Substitutions in a nanobody modelled against Avd

The starting design is a nanobody that sits against a helical face of Avd, a protein of bacterial diversity-generating retroelements. All structures and effects on binding described here are computed, and none has been measured. Residues are numbered sequentially along each chain.

Target: MSSTYGSLKIQQKWEDMTVYAYVALRQMPKSERFTLGAEIRSKLWSGFQLIIKANASRNKMPFLFEIDVEIKTLLALTRVAYGMKIIPFKQYEHLSVLLVELGKMLGGWMKYGRS

Starting design: QVQLVESGGGSAQPGGSLRLSCAVSGSISGLLGVGWFRQAPGKQRELVARISKFGIIINYADSVKGRFTISRDNGWNTVYLQSNSLKPEDSAVYYCNVDKLSRGTFQVIEYWGQGTQVTVSS

Predicted structure:
């Protein structure tokens, strides 16, 4: 019950971000939707899958470290998309905020899950 | 529901300063960012300054860089715009803006204040 609080909240937050990102990224130029957009979507799904694996595992820490890498990769891809003018400033801001929030929640999960 | 009330507008002489405040009430759950926009008569509303949640992104219009500073309190109850070295071109209605992600609709909701007038004499 209380031991799963952080994992439940992070999964919900990842879902919210994924829905937002799919809607937002649909507005990219067609060529970028199949390249940079596809890469971003791939990372969104792999991160979601890692959350599920961590929840199902006794040894969570390897999956949590991979989720951290996914978040950092998504932040970098979001910055690249904005720098190339593929997404507008507000989408860059909103995605970045959502990813940083997830990183903070992940940090809490890592602390709670080790003890 | 978020409600925004701007204050601190008024008249200034060129080179003067004004401190704009935006009182934010209601739930900030899902907050993404806050900012200030302005609109002069006959012109489109334009970004002045914006600060994201956690402060990770801060953006200023080129016309105000080095003169204006956006800030907020720790609880996001008040957003400020310190407006220095004012010019007649800064005369406009200034609007506070808050963006939130809505869980129910998976959409960003934009909230706007009613605006406060800033007038810089020529």
């Amino acid at each position: 019950m209380s031991s799963t609080y952080g994992s439940l909240k992070i999964q919900q937050k990842w879902e919210d971000m994924t829905v937002y990102a799919y809607v937002a990224l649909r507005q990219m130029p067609k060529s970028e939707r199949f390249t940079l957009g596809a890469e971003i979507r791939s990372k969104l799904w792999s991160g979601f899958q890692l959350i599920i694996k961590a929840n199902a595992s006794r040894n969570k820490m390897p999956f949590l470290f991979e989720i951290d890498v996914e978040i950092k990769t998504l932040l970098a891809l979001t910055r690249v998309a904005y720098g190339m003018k593929i997404i507008p400033f507000k989408q860059y801001e909103h995605l970045s905020v959502l990813l940083v929030e997830l990183g903070k929640m992940l940090g809490g999960w890592m602390k709670y899950g080790r003890s | 529901q978020v409600q925004l009330v701007e204050s601190g507008g008024g008249s200034a002489q060129p080179g003067g300063s004004l401190r704009l405040s935006c009182a934010v009430s209601g739930s900030i759950s899902g907050l993404l960012g806050v900012g200030w926009f302005r609109q002069a008569p006959g012109k489109q509303r334009e970004l002045v300054a914006r600060i994201s949640k956690f402060g990770i992104i801060i953006n200023y219009a080129d016309s105000v860089k080095g003169r204006f500073t956006i800030s907020r309190d720790n609880g996001w109850n008040t957003v400020y715009l310190q407006s220095n070295s004012l010019k007649p071109e800064d005369s406009a209605v200034y609007y506070c803006n808050v963006d939130k992600l809505s869980r129910g609709t998976f959409q960003v909701i934009e909230y706007w204040g009613q605006g406060t007038q800033v007038t810089v004499s020529s």

The binder's CDR2 loop lies along the target helix running from Phe89 to Lys104, with CDR1 contributing Leu32 beside it. CDR3 reaches from this helix to another that carries the target's Asp16, Val19 and Tyr20. Each mutant is made from the current lead, initially the starting design, and is compared with it.

The L32M substitution is predicted to be neutral. The binder's Leu32 rests against target His94, Val97 and Leu98. Methionine keeps the histidine and valine contacts but loses Leu98, while binder Arg50 gains packing against target Lys90. A flexible, nonpolar side chain of similar size appears to be an adequate replacement, and the lead is unchanged.

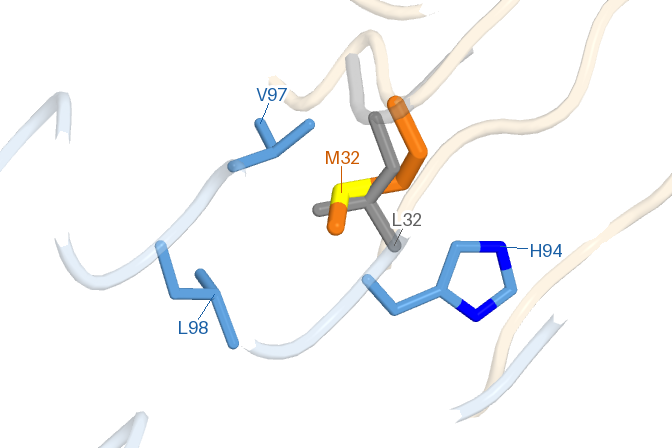
L32M with target His94, Val97 and Leu98; in the close-ups, the old side chain is gray, the new one orange and target residues blue. Each close-up shows one of several predicted models, with close polar atoms joined by dashes; the text counts only contacts that most of the models share.

The K53Y mutant is expected to be a much weaker binder. Lys53 in CDR2 lies against target Val97 and forms a salt bridge with Glu101. Tyrosine removes the positive charge and puts a rigid ring in place of a flexible chain. Either change could be responsible, but the mutant has no reliable placement on the target from which to judge.

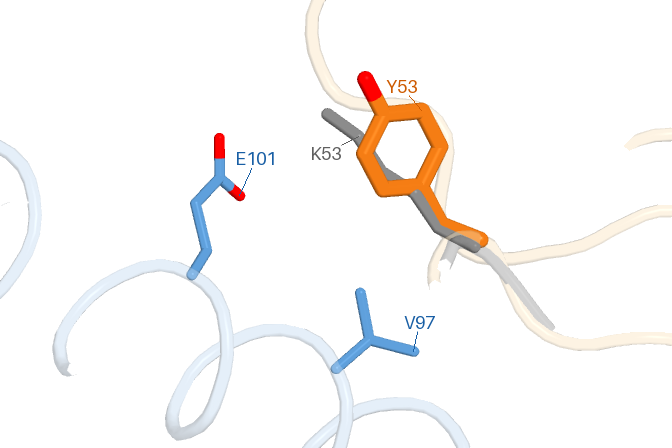
K53Y superimposed on the earlier design's pose, with target Val97 and Glu101.

S52P, at the adjacent position, is predicted to destabilize the complex severely. The small Ser52 sits against target Glu93, whereas the proline mutant cannot be positioned with confidence. Proline restricts the backbone and lacks an amide hydrogen, so it may distort the loop that presents binder residues 53 to 57.

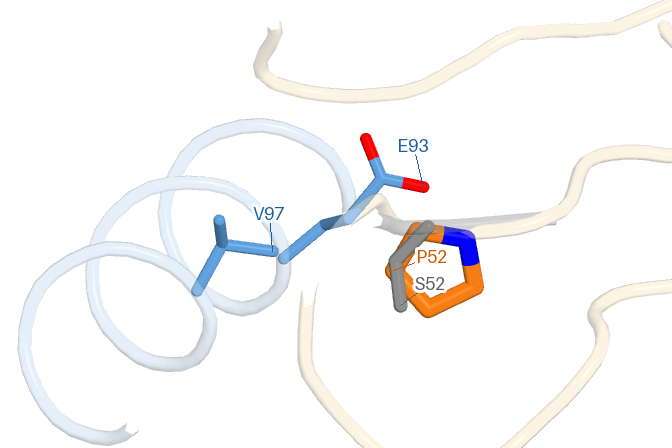
S52P overlaid on the earlier design's pose, with target Glu93 and Val97.

The D99W mutant underperforms in silico by a wide margin. Asp99 in CDR3 forms a salt bridge with target Lys90 and both touches and hydrogen-bonds to His94, although it also lies near the like-charged Glu93. Tryptophan would remove that repulsion, but it sacrifices the salt bridge and adds considerable bulk to a polar site. These costs may explain why no dependable binding mode emerges.

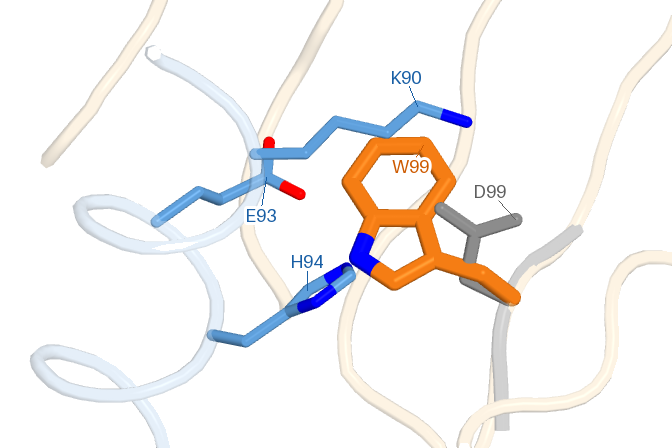
D99W placed on the earlier design's pose, with target Lys90, Glu93 and His94.

L32R is predicted to be strongly deleterious. Leucine's contacts with target His94, Val97 and Leu98 give way to an uncertain pose. A long, charged side chain is probably difficult to accommodate on this largely nonpolar patch, where methionine is tolerated.

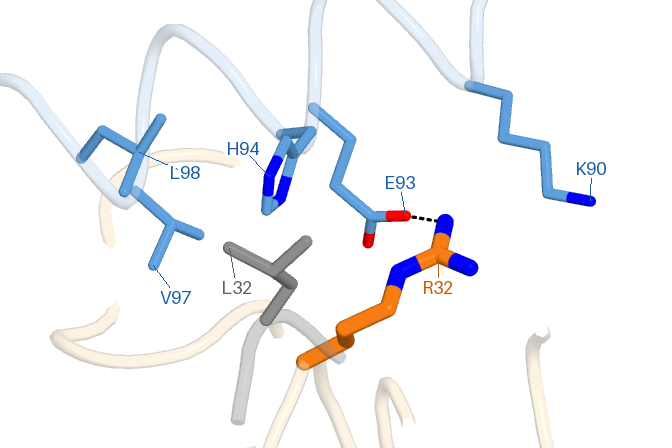
L32R with target Lys90, Glu93, His94, Val97 and Leu98.

The I57F mutant is predicted to bind more tightly. Ile57 in CDR2 contacts target Phe89, Tyr92 and Glu93, and phenylalanine retains these while extending to Ser96. Its broad ring plausibly suits the aromatic neighbours and covers more of the helix. Elsewhere, binder Lys53 loses contact with Val97 and Ile56 with Ser96, while Arg50 is no longer close to the like-charged Lys90. This mutant becomes the current lead.

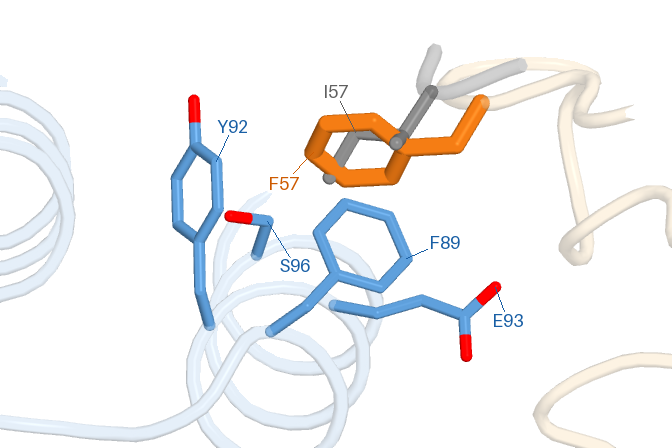
I57F with target Phe89, Tyr92, Glu93 and Ser96.

With L101M, predicted binding is essentially unchanged. In the current lead, Leu101 of CDR3 bridges the helices by touching target Asp16, Tyr20 and Leu98, and methionine does the same. The mutant also gains a salt bridge from binder Asp99 to Lys90 and a hydrogen bond from the binder's Gly104 backbone to Asp16. These bring no clear advantage, and leucine is retained.

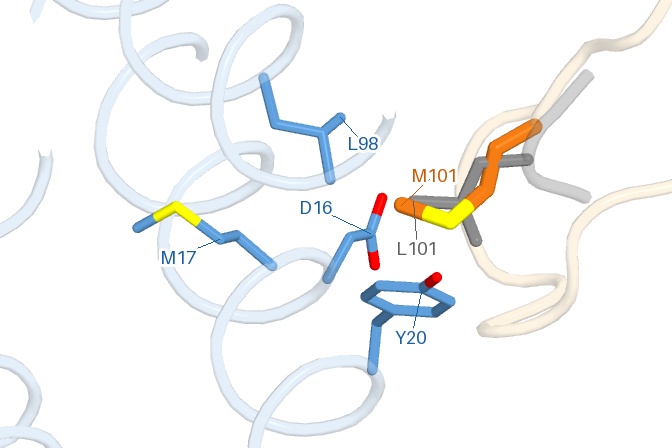
L101M with target Asp16, Met17, Tyr20 and Leu98.

L32T is expected to give a weaker binder. Threonine touches and hydrogen-bonds to target His94 but no longer reaches Val97 or Leu98. The loss of nonpolar coverage seems to outweigh both this bond and the contacts recovered elsewhere, between binder Lys53 and Val97, Ile56 and Ser96, and Asp99 and Lys90.

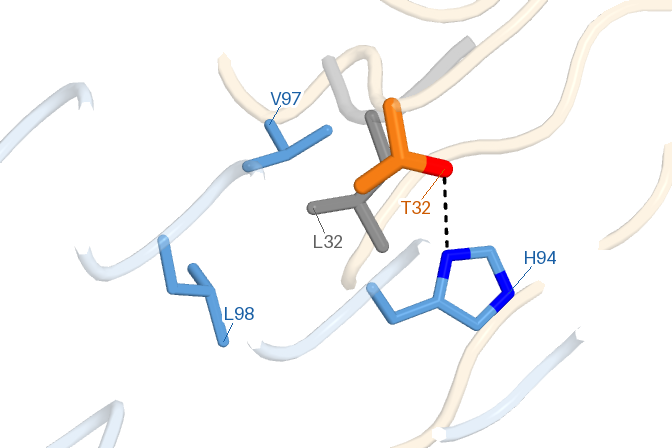
L32T with target His94, Val97 and Leu98.

The F106G mutant outperforms the current lead in silico. Phe106 in CDR3 lies against target Asp16 and Val19, whereas glycine only grazes Val19, Tyr20 and Val23. The binder's Gly104 backbone gains a hydrogen bond to Asp16, and Lys53 regains Val97. Binder Arg103 loses its packing on Asp16 but keeps the salt bridge, and Arg50 again approaches Lys90. Removing the ring may let the loop settle more comfortably, although the new hydrogen bond also appears in the neutral L101M mutant and so is an incomplete explanation. F106G is carried forward together with I57F.

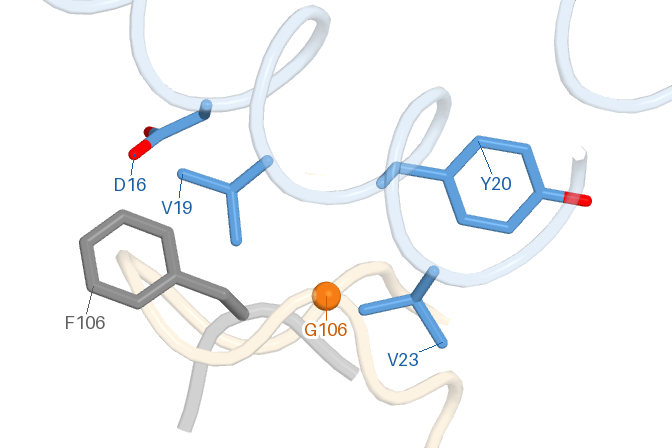
F106G with target Asp16, Val19, Tyr20 and Val23.

G104R is predicted to destabilize the complex. The binder's Gly104 hydrogen-bonds to target Asp16 through its backbone, whereas arginine makes no persistent contact, despite having a charge complementary to the aspartate. The bond may depend on a loop conformation that glycine adopts more readily.

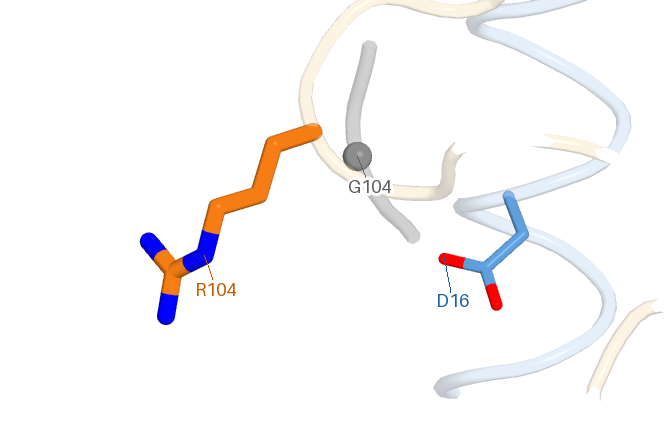
G104R with target Asp16.

The predicted effect of R103S is neutral. The salt bridge from binder Arg103 to target Asp16 is replaced by a serine hydrogen bond to the same residue. A polar partner therefore seems sufficient here even without a positive charge. The current lead keeps arginine.

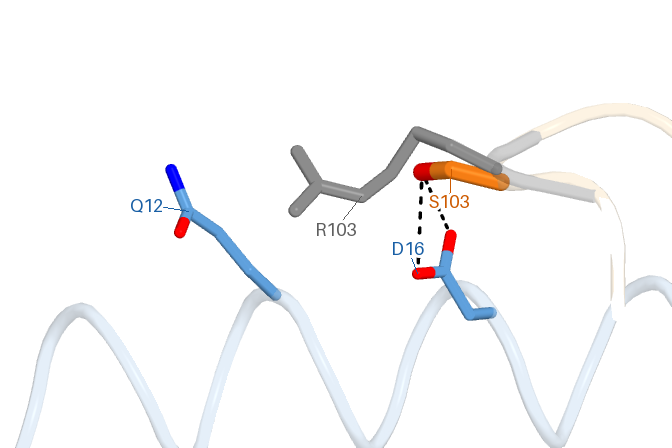
R103S with target Gln12 and Asp16.

The E110L mutant is predicted to bind far more weakly. Binder Glu110 pairs with target Lys90 in the starting design, but it has no stable target contact in the current lead, and leucine makes none either. The binder nevertheless shifts on the target, and its Arg50 is no longer near Lys90. Direct contacts do not explain the penalty, which might arise from altered CDR3 shape or charge balance.

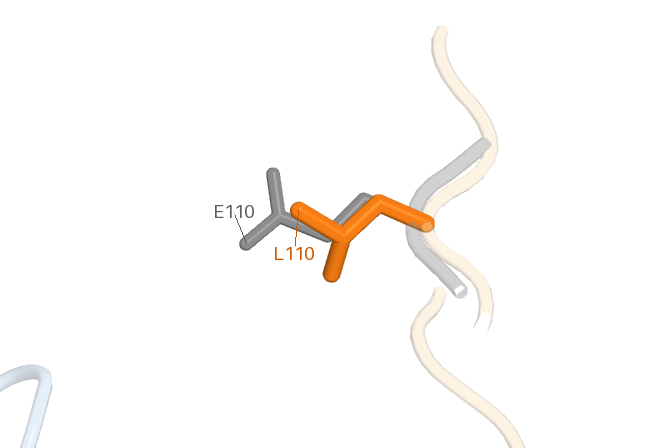
E110L with the earlier binder superimposed on the new pose; no target residue is near enough to be drawn.

I56D is predicted to be deleterious. Ile56 in CDR2 covers target Val97 and Val100, while aspartate only brushes Val100. The substitution gives up hydrophobic contact and places a charge beside valines that cannot compensate for it, which probably accounts for the decline.

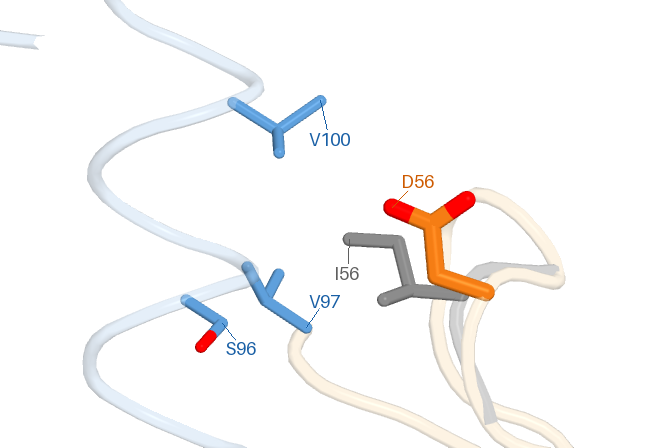
I56D with target Ser96, Val97 and Val100.

The T105K mutant performs about as well as the current lead in silico. Both threonine and lysine make only marginal contact with target Val19 and Val23. This CDR3 position appears peripheral enough to accept extra length and charge, and the substitution is not adopted.

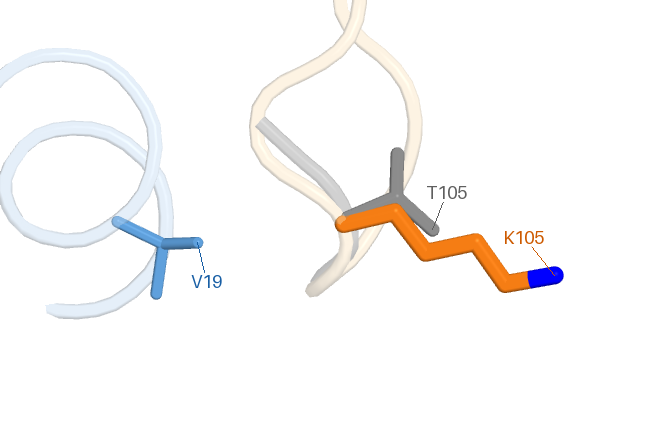
T105K with target Val19.

L101F is expected to make a much weaker binder. Phenylalanine touches the same target residues as leucine, namely Asp16, Tyr20 and Leu98, but binder Arg103 loses its salt bridge to Asp16. That loss alone is unlikely to explain so large an effect, given the tolerance of R103S. The rigid ring may fit poorly between the helices, where leucine and methionine can adapt.

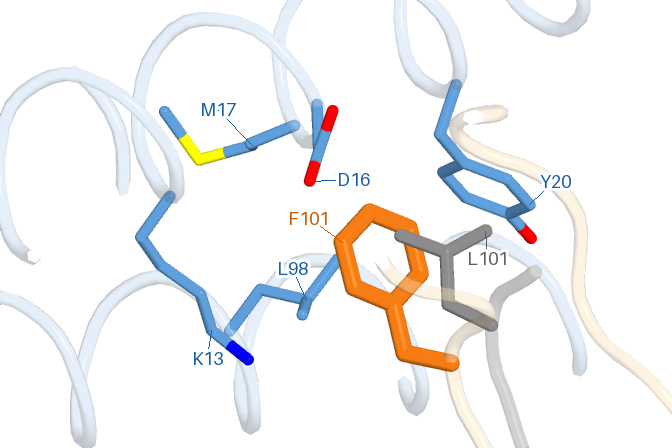
L101F with target Lys13, Asp16, Met17, Tyr20 and Leu98.

The F57I mutant, which restores the original residue, is predicted to bind more weakly. Isoleucine keeps target Phe89, Tyr92 and Glu93 but loses Ser96. Binder Ile56 picks up Ser96 and Glu110 regains its salt bridge to Lys90, without making up the difference. The preference for phenylalanine thus holds with either residue tested at binder position 106.

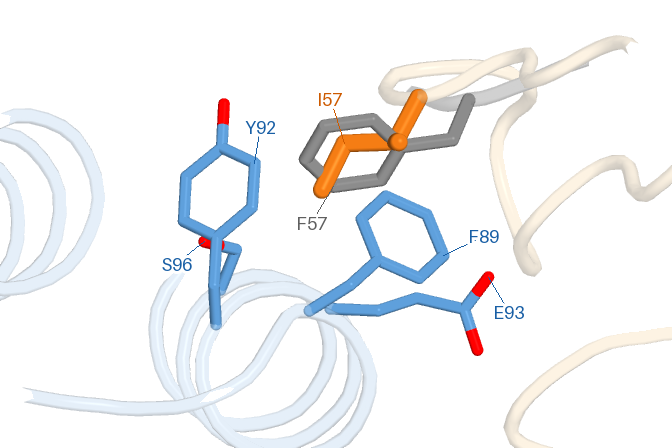
F57I with target Phe89, Tyr92, Glu93 and Ser96.

The G104D mutant underperforms in silico. The backbone hydrogen bond to target Asp16 disappears, and the new aspartate finds no lasting partner. Repulsion from Asp16 could contribute, but arginine is also unfavorable here, so the loss of glycine's small size and backbone freedom is the more consistent explanation.

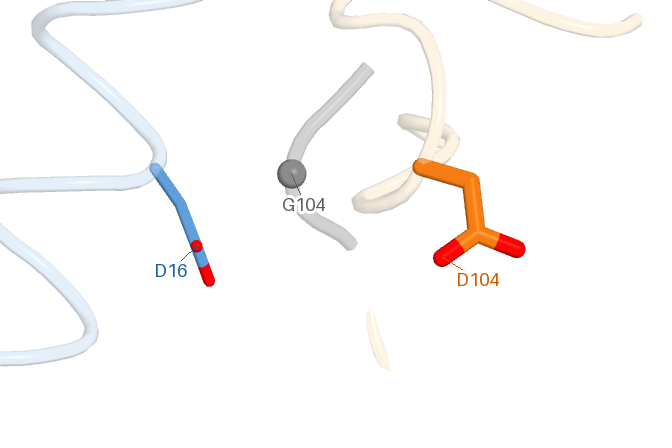
G104D with target Asp16.

The best design overall carries I57F and F106G. It is expected to be a much stronger binder than the starting design, and its interface is modelled with confidence.

Final design: QVQLVESGGGSAQPGGSLRLSCAVSGSISGLLGVGWFRQAPGKQRELVARISKFGIFINYADSVKGRFTISRDNGWNTVYLQSNSLKPEDSAVYYCNVDKLSRGTGQVIEYWGQGTQVTVSS

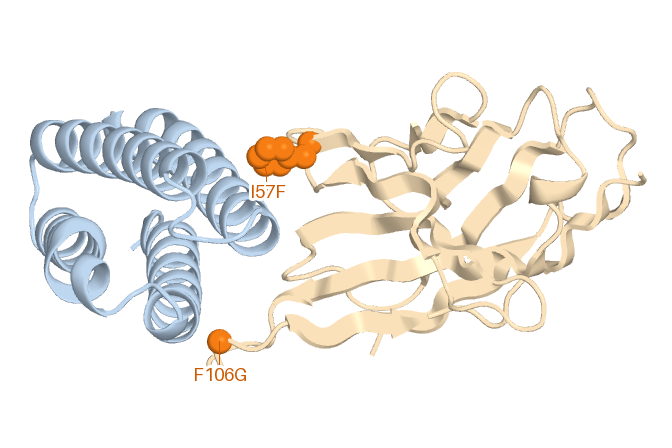
The final complex, with the target in pale blue, the binder in pale orange and the side chains that differ from the start as orange spheres.

Against Avd, the predictions favor nonpolar coverage of the helix from Phe89 to Lys104. Binder position 57 prefers an aromatic ring over isoleucine beside target Phe89 and Tyr92, and position 56 suits a hydrophobic side chain on Val97 and Val100. Position 32 takes leucine or methionine, long enough to reach Val97, rather than threonine or arginine. Binder Lys53, paired with target Glu101, and the small Ser52 are best retained. The binder's Phe54 and Val108 also pack at the interface, and its Arg50 pairs with Glu93, although these positions are untested.

Toward the helix bearing target Asp16 and Tyr20, the predictions favor a compact CDR3, with leucine or methionine at binder position 101, glycine at 104 and 106, and a hydrogen-bond donor at 103. Position 105 has some latitude. They disfavor large rings at 53, 99 and 101, proline at 52, and a negative charge on the valine patch. They also favor keeping binder Asp99 and Glu110, even though neither contacts the target steadily in the final model.